# Mutating a minibinder against PGAM5

The target is the mitochondrial serine/threonine-protein phosphatase PGAM5 from Panarthropoda.

Target sequence: MPVGAGKKALLASLGLIASTGTAAALATLWKKDDVVAHCAQPLDLSSNFVQLYPGPSAGIPVDNGPGPSTCGRWDQNWDRREPASLIRPSKSKIDSSGGPVKENELAAATPKATRNLFFIRHGHYMVDAISDEGRVLTELGRAQARTTGRRLAELDLPWTKLVYSSMARARETAQIISECLPNIVMESTDLIREGAPIPPEPPTPNWRPGAQQYFEDGARIEAAFRSVVHRADPDQEKDSYELIVCHANVIRYFVCRALQLPPEAWLRMSLHHASMTWLAIRPNGRVSLRTFGDSGHIPPHQLTTS

Starting binder: QWSFDDEEMAQLRPVLKILLSKVNRGGLESLTKAELKAFKVLIEQVDSPEARYQREVKMEELDRLIAQ

Co-folded model of the target and the binder:
Amino acid sequence: MPVGAGKKALLASLGLIASTGTAAALATLWKKDDVVAHCAQPLDLSSNFVQLYPGPSAGIPVDNGPGPSTCGRWDQNWDRREPASLIRPSKSKIDSSGGPVKENELAAATPKATRNLFFIRHGHYMVDAISDEGRVLTELGRAQARTTGRRLAELDLPWTKLVYSSMARARETAQIISECLPNIVMESTDLIREGAPIPPEPPTPNWRPGAQQYFEDGARIEAAFRSVVHRADPDQEKDSYELIVCHANVIRYFVCRALQLPPEAWLRMSLHHASMTWLAIRPNGRVSLRTFGDSGHIPPHQLTTS
Amino acid sequence: QWSFDDEEMAQLRPVLKILLSKVNRGGLESLTKAELKAFKVLIEQVDSPEARYQREVKMEELDRLIAQ
Repeated sequence: MPVGAGKKALLASLGLIASTGTAAALATLWKKDDVVAHCAQPLDLSSNFVQLYPGPSAGIPVDNGPGPSTCGRWDQNWDRREPASLIRPSKSKIDSSGGPVKENELAAATPKATRNLFFIRHGHYMVDAISDEGRVLTELGRAQARTTGRRLAELDLPWTKLVYSSMARARETAQIISECLPNIVMESTDLIREGAPIPPEPPTPNWRPGAQQYFEDGARIEAAFRSVVHRADPDQEKDSYELIVCHANVIRYFVCRALQLPPEAWLRMSLHHASMTWLAIRPNGRVSLRTFGDSGHIPPHQLTTS
Repeated sequence: QWSFDDEEMAQLRPVLKILLSKVNRGGLESLTKAELKAFKVLIEQVDSPEARYQREVKMEELDRLIAQ
């Protein structure tokens, strides 16, 4: 008999498995995530963003030859944490004289420490489950998380805190990592949940969030950036090493914002599940991206992006 | 061994997803013997990171359970 007859019987048997009540129920449950065509509008900071994309007569120089960078000027007070920004405005009429801020107040408001932010993308997960709680890590995703947890332990850095997104896949990744890092303080937040931060350039044909989703998610993810990514408080004495377990789009957006790149570029970056992204934020507000999406510790056959 | 074209592979992937979901919730012991045999064929034939991982960690146990 032809080999095709045995293959046809196998395919029919597999079709029966797919079509049973249990298989049909699972197929229905995993066909949709809870992403309906709810799409955020652009960030509602439009007065600032009008200036980002000017016509030829606006703030970005037109340069006809080899010349200065087109990256835009670095905003040194990007986080509003220069020492002068941390000193409350005077309530006294005497302060209206324009005298300099006292030197001892500036010294007390001057950051001393570097914050080292390690962003961890969650592991591979069950994408087709209907609810967030059902979108748990796969066995592969749990293996990835353990491998990253062991790597973080091997670095032997003074990890102070692990902040994680409240989404099930990020929470599970954080729990697994914490098993490798005894005594680390854990904190959940909704702020760093996945979403659609801003319409990407170039647009992607296969993922089309609507204006409402961009509008809502963009505001939340920008607030998360401002809350998470900033120089150390002045009373922080030592450099810190802080873990943040979250999602690809949040990490991409934060990197663009921290480096002061056009935030629409965020989808031009790719990172593996359980990869590590290291931002160092110096006391003077300078930012260094030390690694992006580092997955060199993950066995090649376990690497996944989606 | 089996050889599947692209259209046939597209039929296999949904079934593998179903069985992977069952295994993720309840382990290999949650599968019927028919499902165990199908799972073994699927992880051998489907070229994905999930299938490769399962081939590495499950094959000895699969063979044992199928033989029972």

All structures and outcomes here come from comparing computed predictions, not from measurement.

## Round 1: E35D

Glu35, in the binder's second helix, rests against target Ile17. As far as predicted binding goes, E35D is severely detrimental, and the starting design remains the current lead. The variant cannot be placed reliably on the target. Since aspartate keeps the charge, the loss may reflect its shorter reach or lower helix propensity.

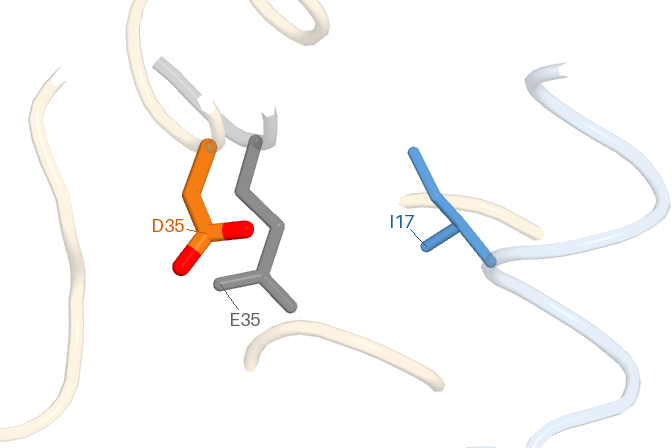
E35D overlaid on the earlier pose near target Ile17, with the old side chain gray, the new one orange and the target blue. Here and below, any dashes link polar atoms that lie close in one sampled model; some don't hold up in repeat predictions, and the text doesn't count them.

## Round 2: W2F+Q54Y

The binder's loop residue Trp2 lies against target Gly6, Lys7 and Leu10, while its third-helix Gln54 hydrogen-bonds to target Glu139. Predicted binding after W2F+Q54Y remains comparable, and neither mutation is kept. Phe2 meets the same three residues, suggesting that a smaller ring suffices, while Tyr54 only grazes Glu139.

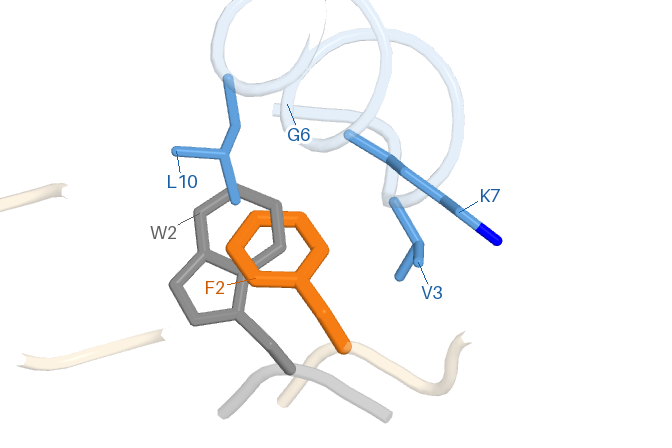
W2F beside target Val3, Gly6, Lys7 and Leu10.

## Round 3: N24W+R25F

In the binder's first helix, Asn24 hydrogen-bonds to target Arg142 and the backbone of Leu137 and Glu139; binder Arg25 has no steady partner. In the N24W+R25F variant, predicted recognition is far poorer, so the current lead stands. No dependable pose emerges, plausibly because a bulky indole cannot reproduce the small amide's bonds, though R25F may contribute.

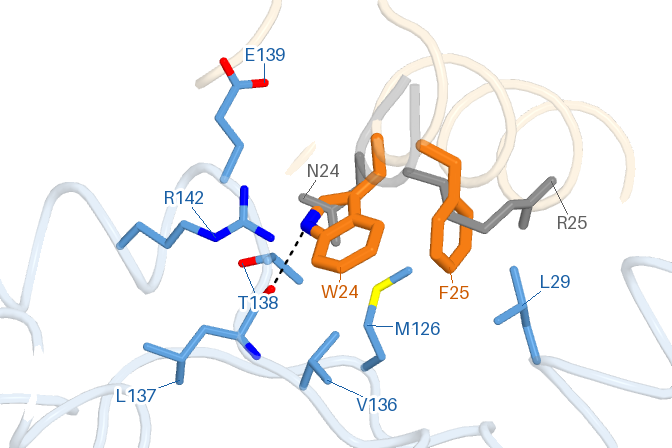
N24W+R25F with target Met126, Leu137, Glu139 and Arg142.

## Round 4: P49S

Pro49, in the binder's third helix, contacts target Thr304. With P49S, the binder's modelled hold loosens sharply, and proline stays. The complex has no well-defined arrangement. The rigid ring probably supplies a nonpolar contact or backbone restraint that serine lacks.

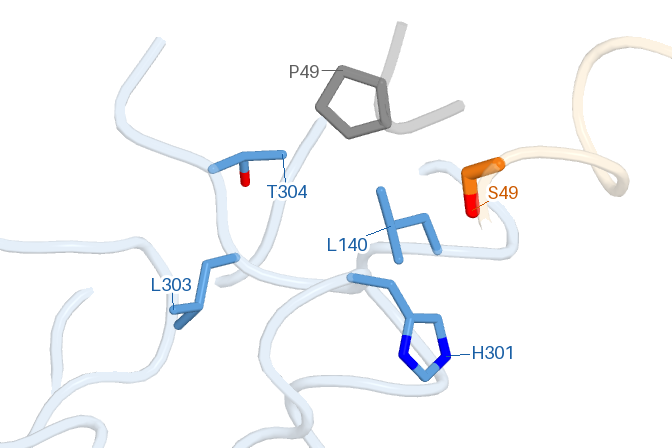
P49S overlaid on the earlier pose near target Leu140, His301, Leu303 and Thr304.

## Round 5: L19R+E50V

Binder Leu19 touches target Ile17, and binder Glu50 touches target His124. For predicted binding, L19R+E50V is strongly detrimental and is discarded. The binder's placement becomes uncertain. Either a charge beside nonpolar Ile17 or a β-branched valine within a helix could be responsible.

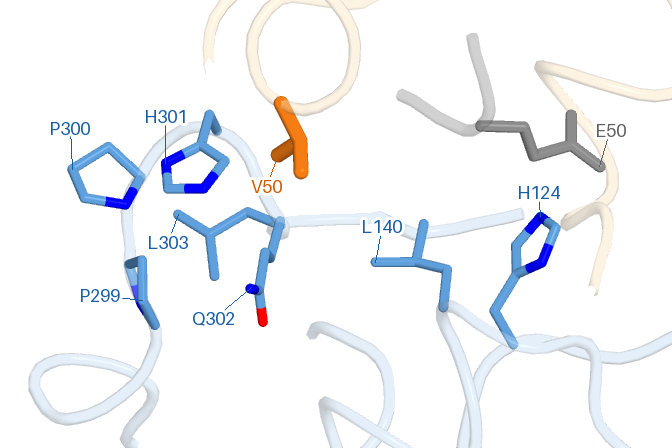
E50V overlaid on the earlier pose near target His124, Leu140 and His301.

## Round 6: A34E+V41F

In the binder's second helix, Ala34 has no consistent contact and Val41 meets target Leu10. Predicted binding after A34E+V41F improves, making this variant the current lead. Phe41 spans target Leu10 and Leu14, while Glu34 merely brushes target Ile17. The larger ring likely covers more of this hydrophobic helix face, although neither mutation is tested alone and binder Asn24 also rearranges its contacts.

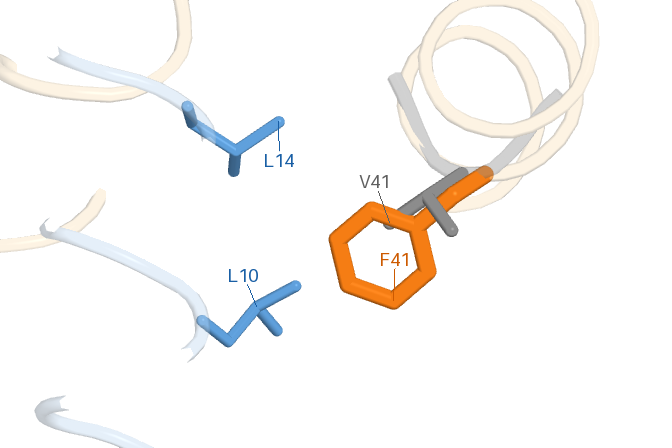
V41F beside target Leu10 and Leu14.

## Round 7: Q54K

Binder Gln54 still hydrogen-bonds to target Glu139. In the Q54K variant, computed recognition is much poorer, and the current lead is retained. No reliable pose is found. Lysine looks complementary to glutamate, and the contacts leave the loss unexplained.

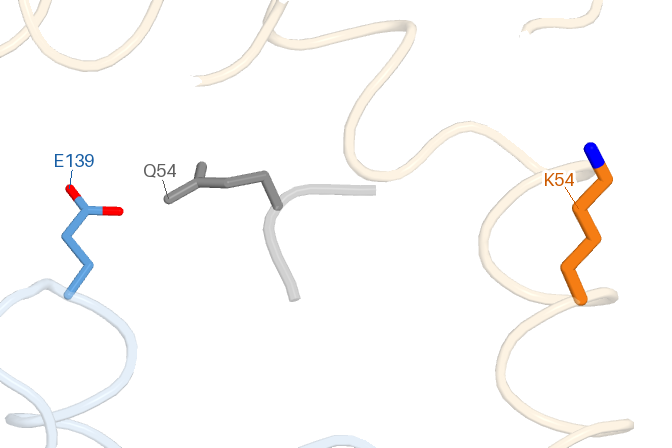
Q54K overlaid on the earlier pose near target Glu139.

## Round 8: L19M+N24Q

Binder Leu19 now only skims target Ile17. Binder Asn24 lies against target Met126 and Thr138 and makes backbone-mediated hydrogen bonds with Glu139 and Arg142. With L19M+N24Q, the predicted hold loosens greatly, and the pair is dropped. The binder shifts: Met19 meets target Ala18, and Gln24 leans on Arg142 without the former bonds. One extra methylene may spoil the amide's fit, though L19M could share the blame.

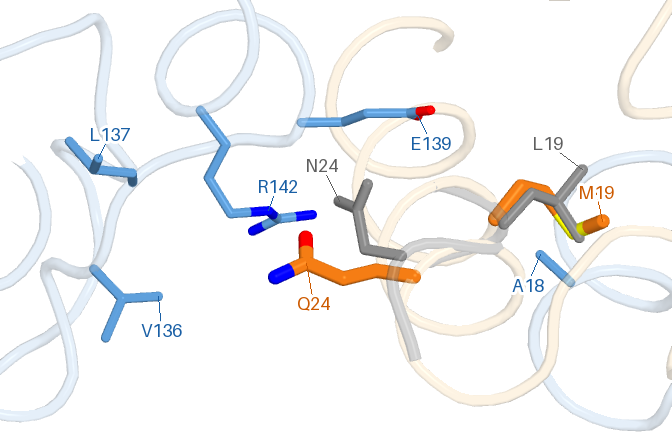
L19M+N24Q, with the old binder overlaid on the new pose, near target Ala18, Glu139 and Arg142.

## Round 9: L12E+I18E

In the binder's first helix, Leu12 contacts target Leu11, and Ile18 contacts target Ala18, Ala25 and Leu26. As far as modelled binding goes, L12E+I18E is highly detrimental and is set aside. The prediction settles on no clear pose, probably because carboxylates are costly to bury against nonpolar side chains.

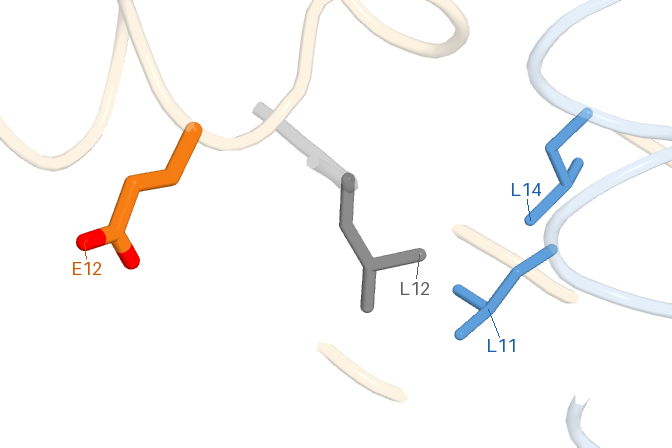
L12E overlaid on the earlier pose near target Leu11 and Leu14.

## Round 10: G27S+E50L

The binder's loop residue Gly27 grazes target Glu139, and its Glu50 rests on target His124 and Thr138. Expected binding after G27S+E50L deteriorates steeply, leaving the current lead in place. No trustworthy complex results. Position 50 may prefer a polar residue, but both nonpolar replacements come with a second mutation, and this loop may need glycine's flexibility.

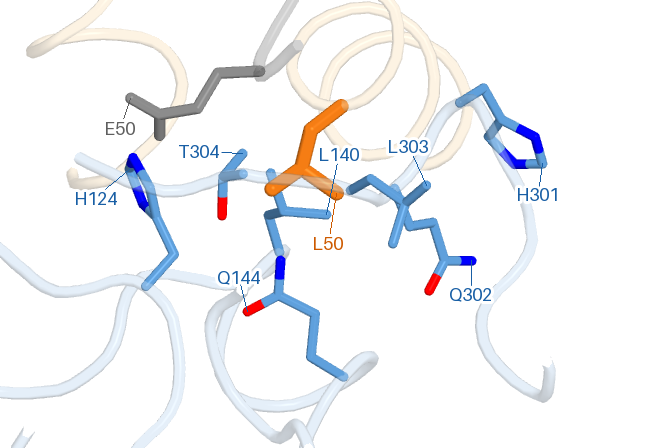
E50L overlaid on the earlier pose near target His124, Leu140 and Gln144.

## Round 11: P14E+L42M

Binder Pro14 touches target Leu26, and binder Leu42 touches target Leu14. In the P14E+L42M variant, predicted recognition is far poorer, and neither mutation is adopted. Met42 still reaches Leu14, but Glu14 has no steady partner, and binder Arg25 loses a hydrogen bond to the backbone of target Gly134. The new charge or methionine's flexibility might be the cost.

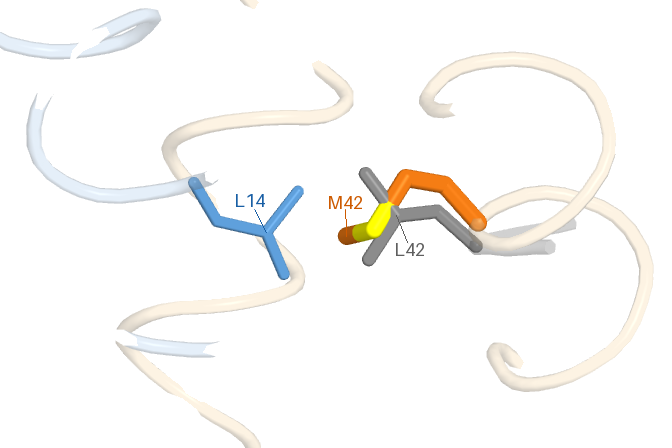
L42M beside target Leu14.

## Round 12: S21M+Q54R

Binder Ser21 lightly contacts target Met126, while binder Gln54 bonds to target Glu139. With S21M+Q54R, the computed hold loosens markedly, so the current lead stays. Met21 lies against target Trp30 and Met126, and Arg54 forms a salt bridge with Glu139, while binder Glu56 loses its hydrogen bond to target His301. These contacts explain little, but together with Q54K the result suggests that position 54 disfavors positive charge.

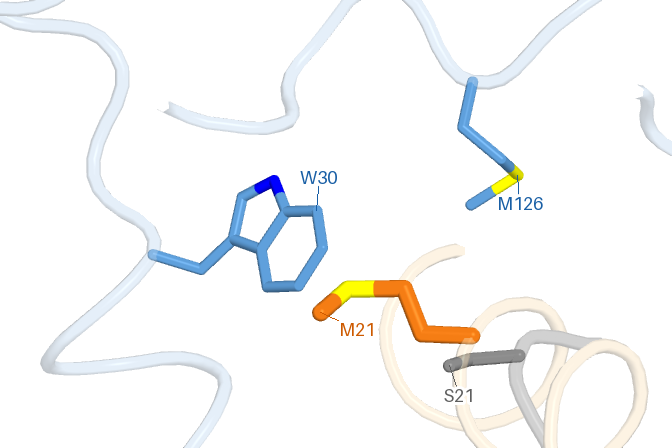
S21M beside target Trp30 and Met126.

## Round 13: K17R+E56K

Binder Lys17 touches target Leu29 and forms a salt bridge with Asp128; binder Glu56 hydrogen-bonds to target His301. For predicted binding, K17R+E56K is very detrimental and is rejected. Arg17 scarcely reaches target Val36 and Asp128, and Lys56 contacts His301 without the bond. Losing two polar interactions together is a plausible cause.

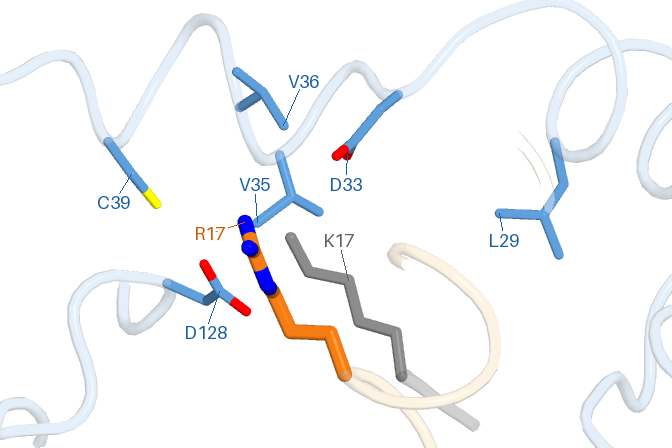
K17R with target Leu29, Val36 and Asp128.

## Round 14: Q54F

This mutation replaces the binder's Gln54 amide, which hydrogen-bonds to target Glu139. Predicted binding after Q54F improves, and the variant becomes the current lead. Phe54 lies against Glu139, which also loses its salt bridge to binder Lys58. Covering the glutamate's methylene groups may matter more than pairing with its charge. Tyrosine, tried alongside W2F, makes only glancing contact, perhaps explaining why it brings no similar gain.

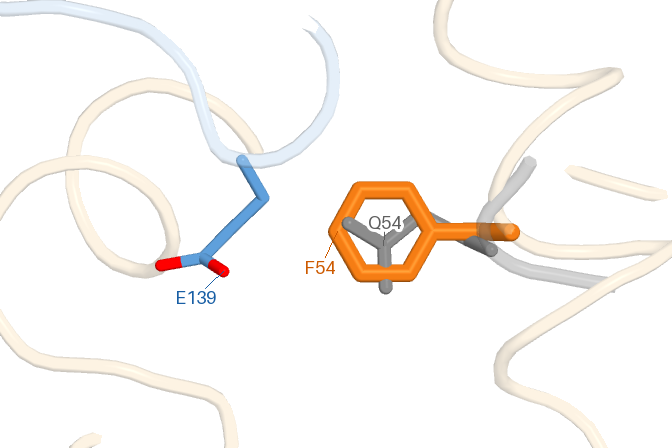
Q54F beside target Glu139.

## Round 15: P14S+V57E

In the current lead, Pro14 has no steady contact, and Val57 only brushes target His301 and Gln302. In the P14S+V57E variant, predicted recognition is better, and both mutations are carried forward. Glu57 hydrogen-bonds to both target residues and rests on His301, whereas Ser14 finds no partner. The new bonds are a likely reason, although removing proline from the first helix may also help.

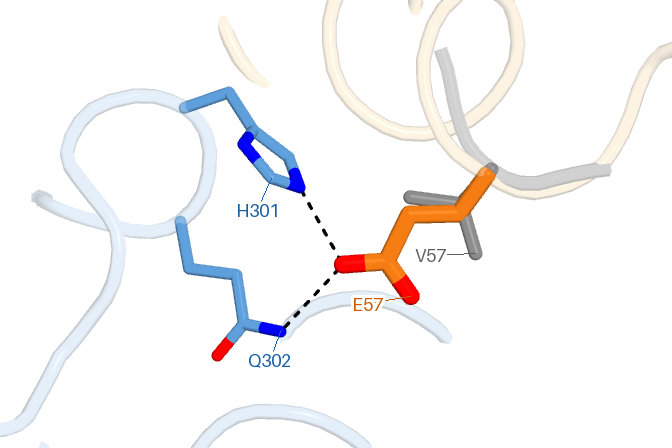
V57E beside target His301 and Gln302.

## Round 16: L12M+E35Y

Binder Leu12 now just skims target Leu11 and Leu14, while binder Glu35 still contacts target Ile17. With L12M+E35Y, the predicted hold loosens, and the current lead is kept. Met12 meets Leu14, and Tyr35 touches target Ile17, Gly21 and Ala23, hydrogen-bonding to the Gly21 backbone. However, the binder shifts, parting its Val15 from target Ala18 and its Phe41 from target Leu14. Those losses may outweigh the local gains.

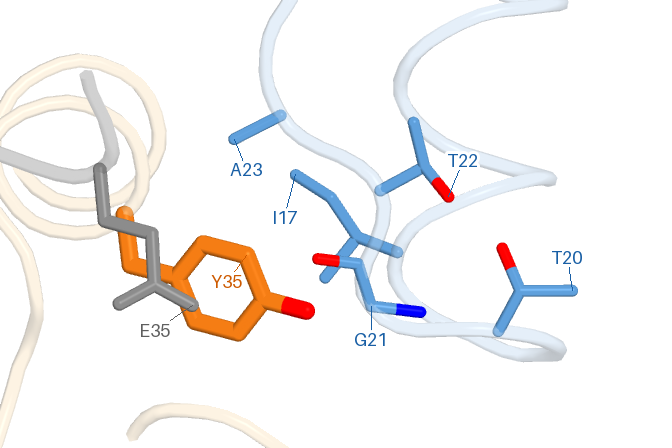
E35Y with target Ile17, Gly21 and Ala23.

## What the target wants

The best design carries P14S+A34E+V41F+Q54F+V57E. Its interface is modelled with confidence, and its predicted binding is far better than that of the starting design.

Final binder: QWSFDDEEMAQLRSVLKILLSKVNRGGLESLTKEELKAFKFLIEQVDSPEARYFREEKMEELDRLIAQ

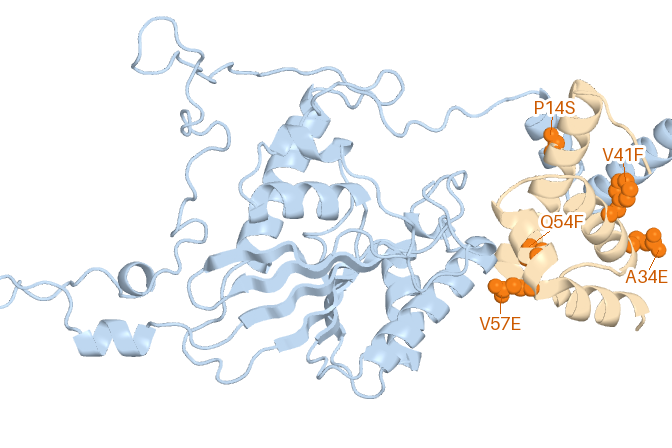
The final complex, with the target pale blue, the binder pale orange and the mutated side chains as orange spheres.

Along the target's Leu10, Leu14, Ala18 and Leu26, the predictions favor nonpolar binder side chains: an aromatic ring at position 2, with Val15, Ile18, Phe41 and Leu42. Beside target Ile17, position 35 does better with glutamate than aspartate. Binder Glu8 and Lys17 add salt bridges to target Lys7 and Asp128, respectively.

Around target Glu139, the predictions favor the binder's compact Asn24 amide and its Tyr53 and Phe54 rings. The third helix also offers Pro49 to target Thr304, Glu50 to target His124, and the acidic Glu56 and Glu57 to target His301.

The predictions disfavor serine at binder position 49 and positive charge at 54, despite the neighboring acid. Less certainly, because these mutations come in pairs, they disfavor charges at 12, 18 and 19, larger residues at 24, nonpolar residues at 50, and added contacts that pull the binder out of its established pose.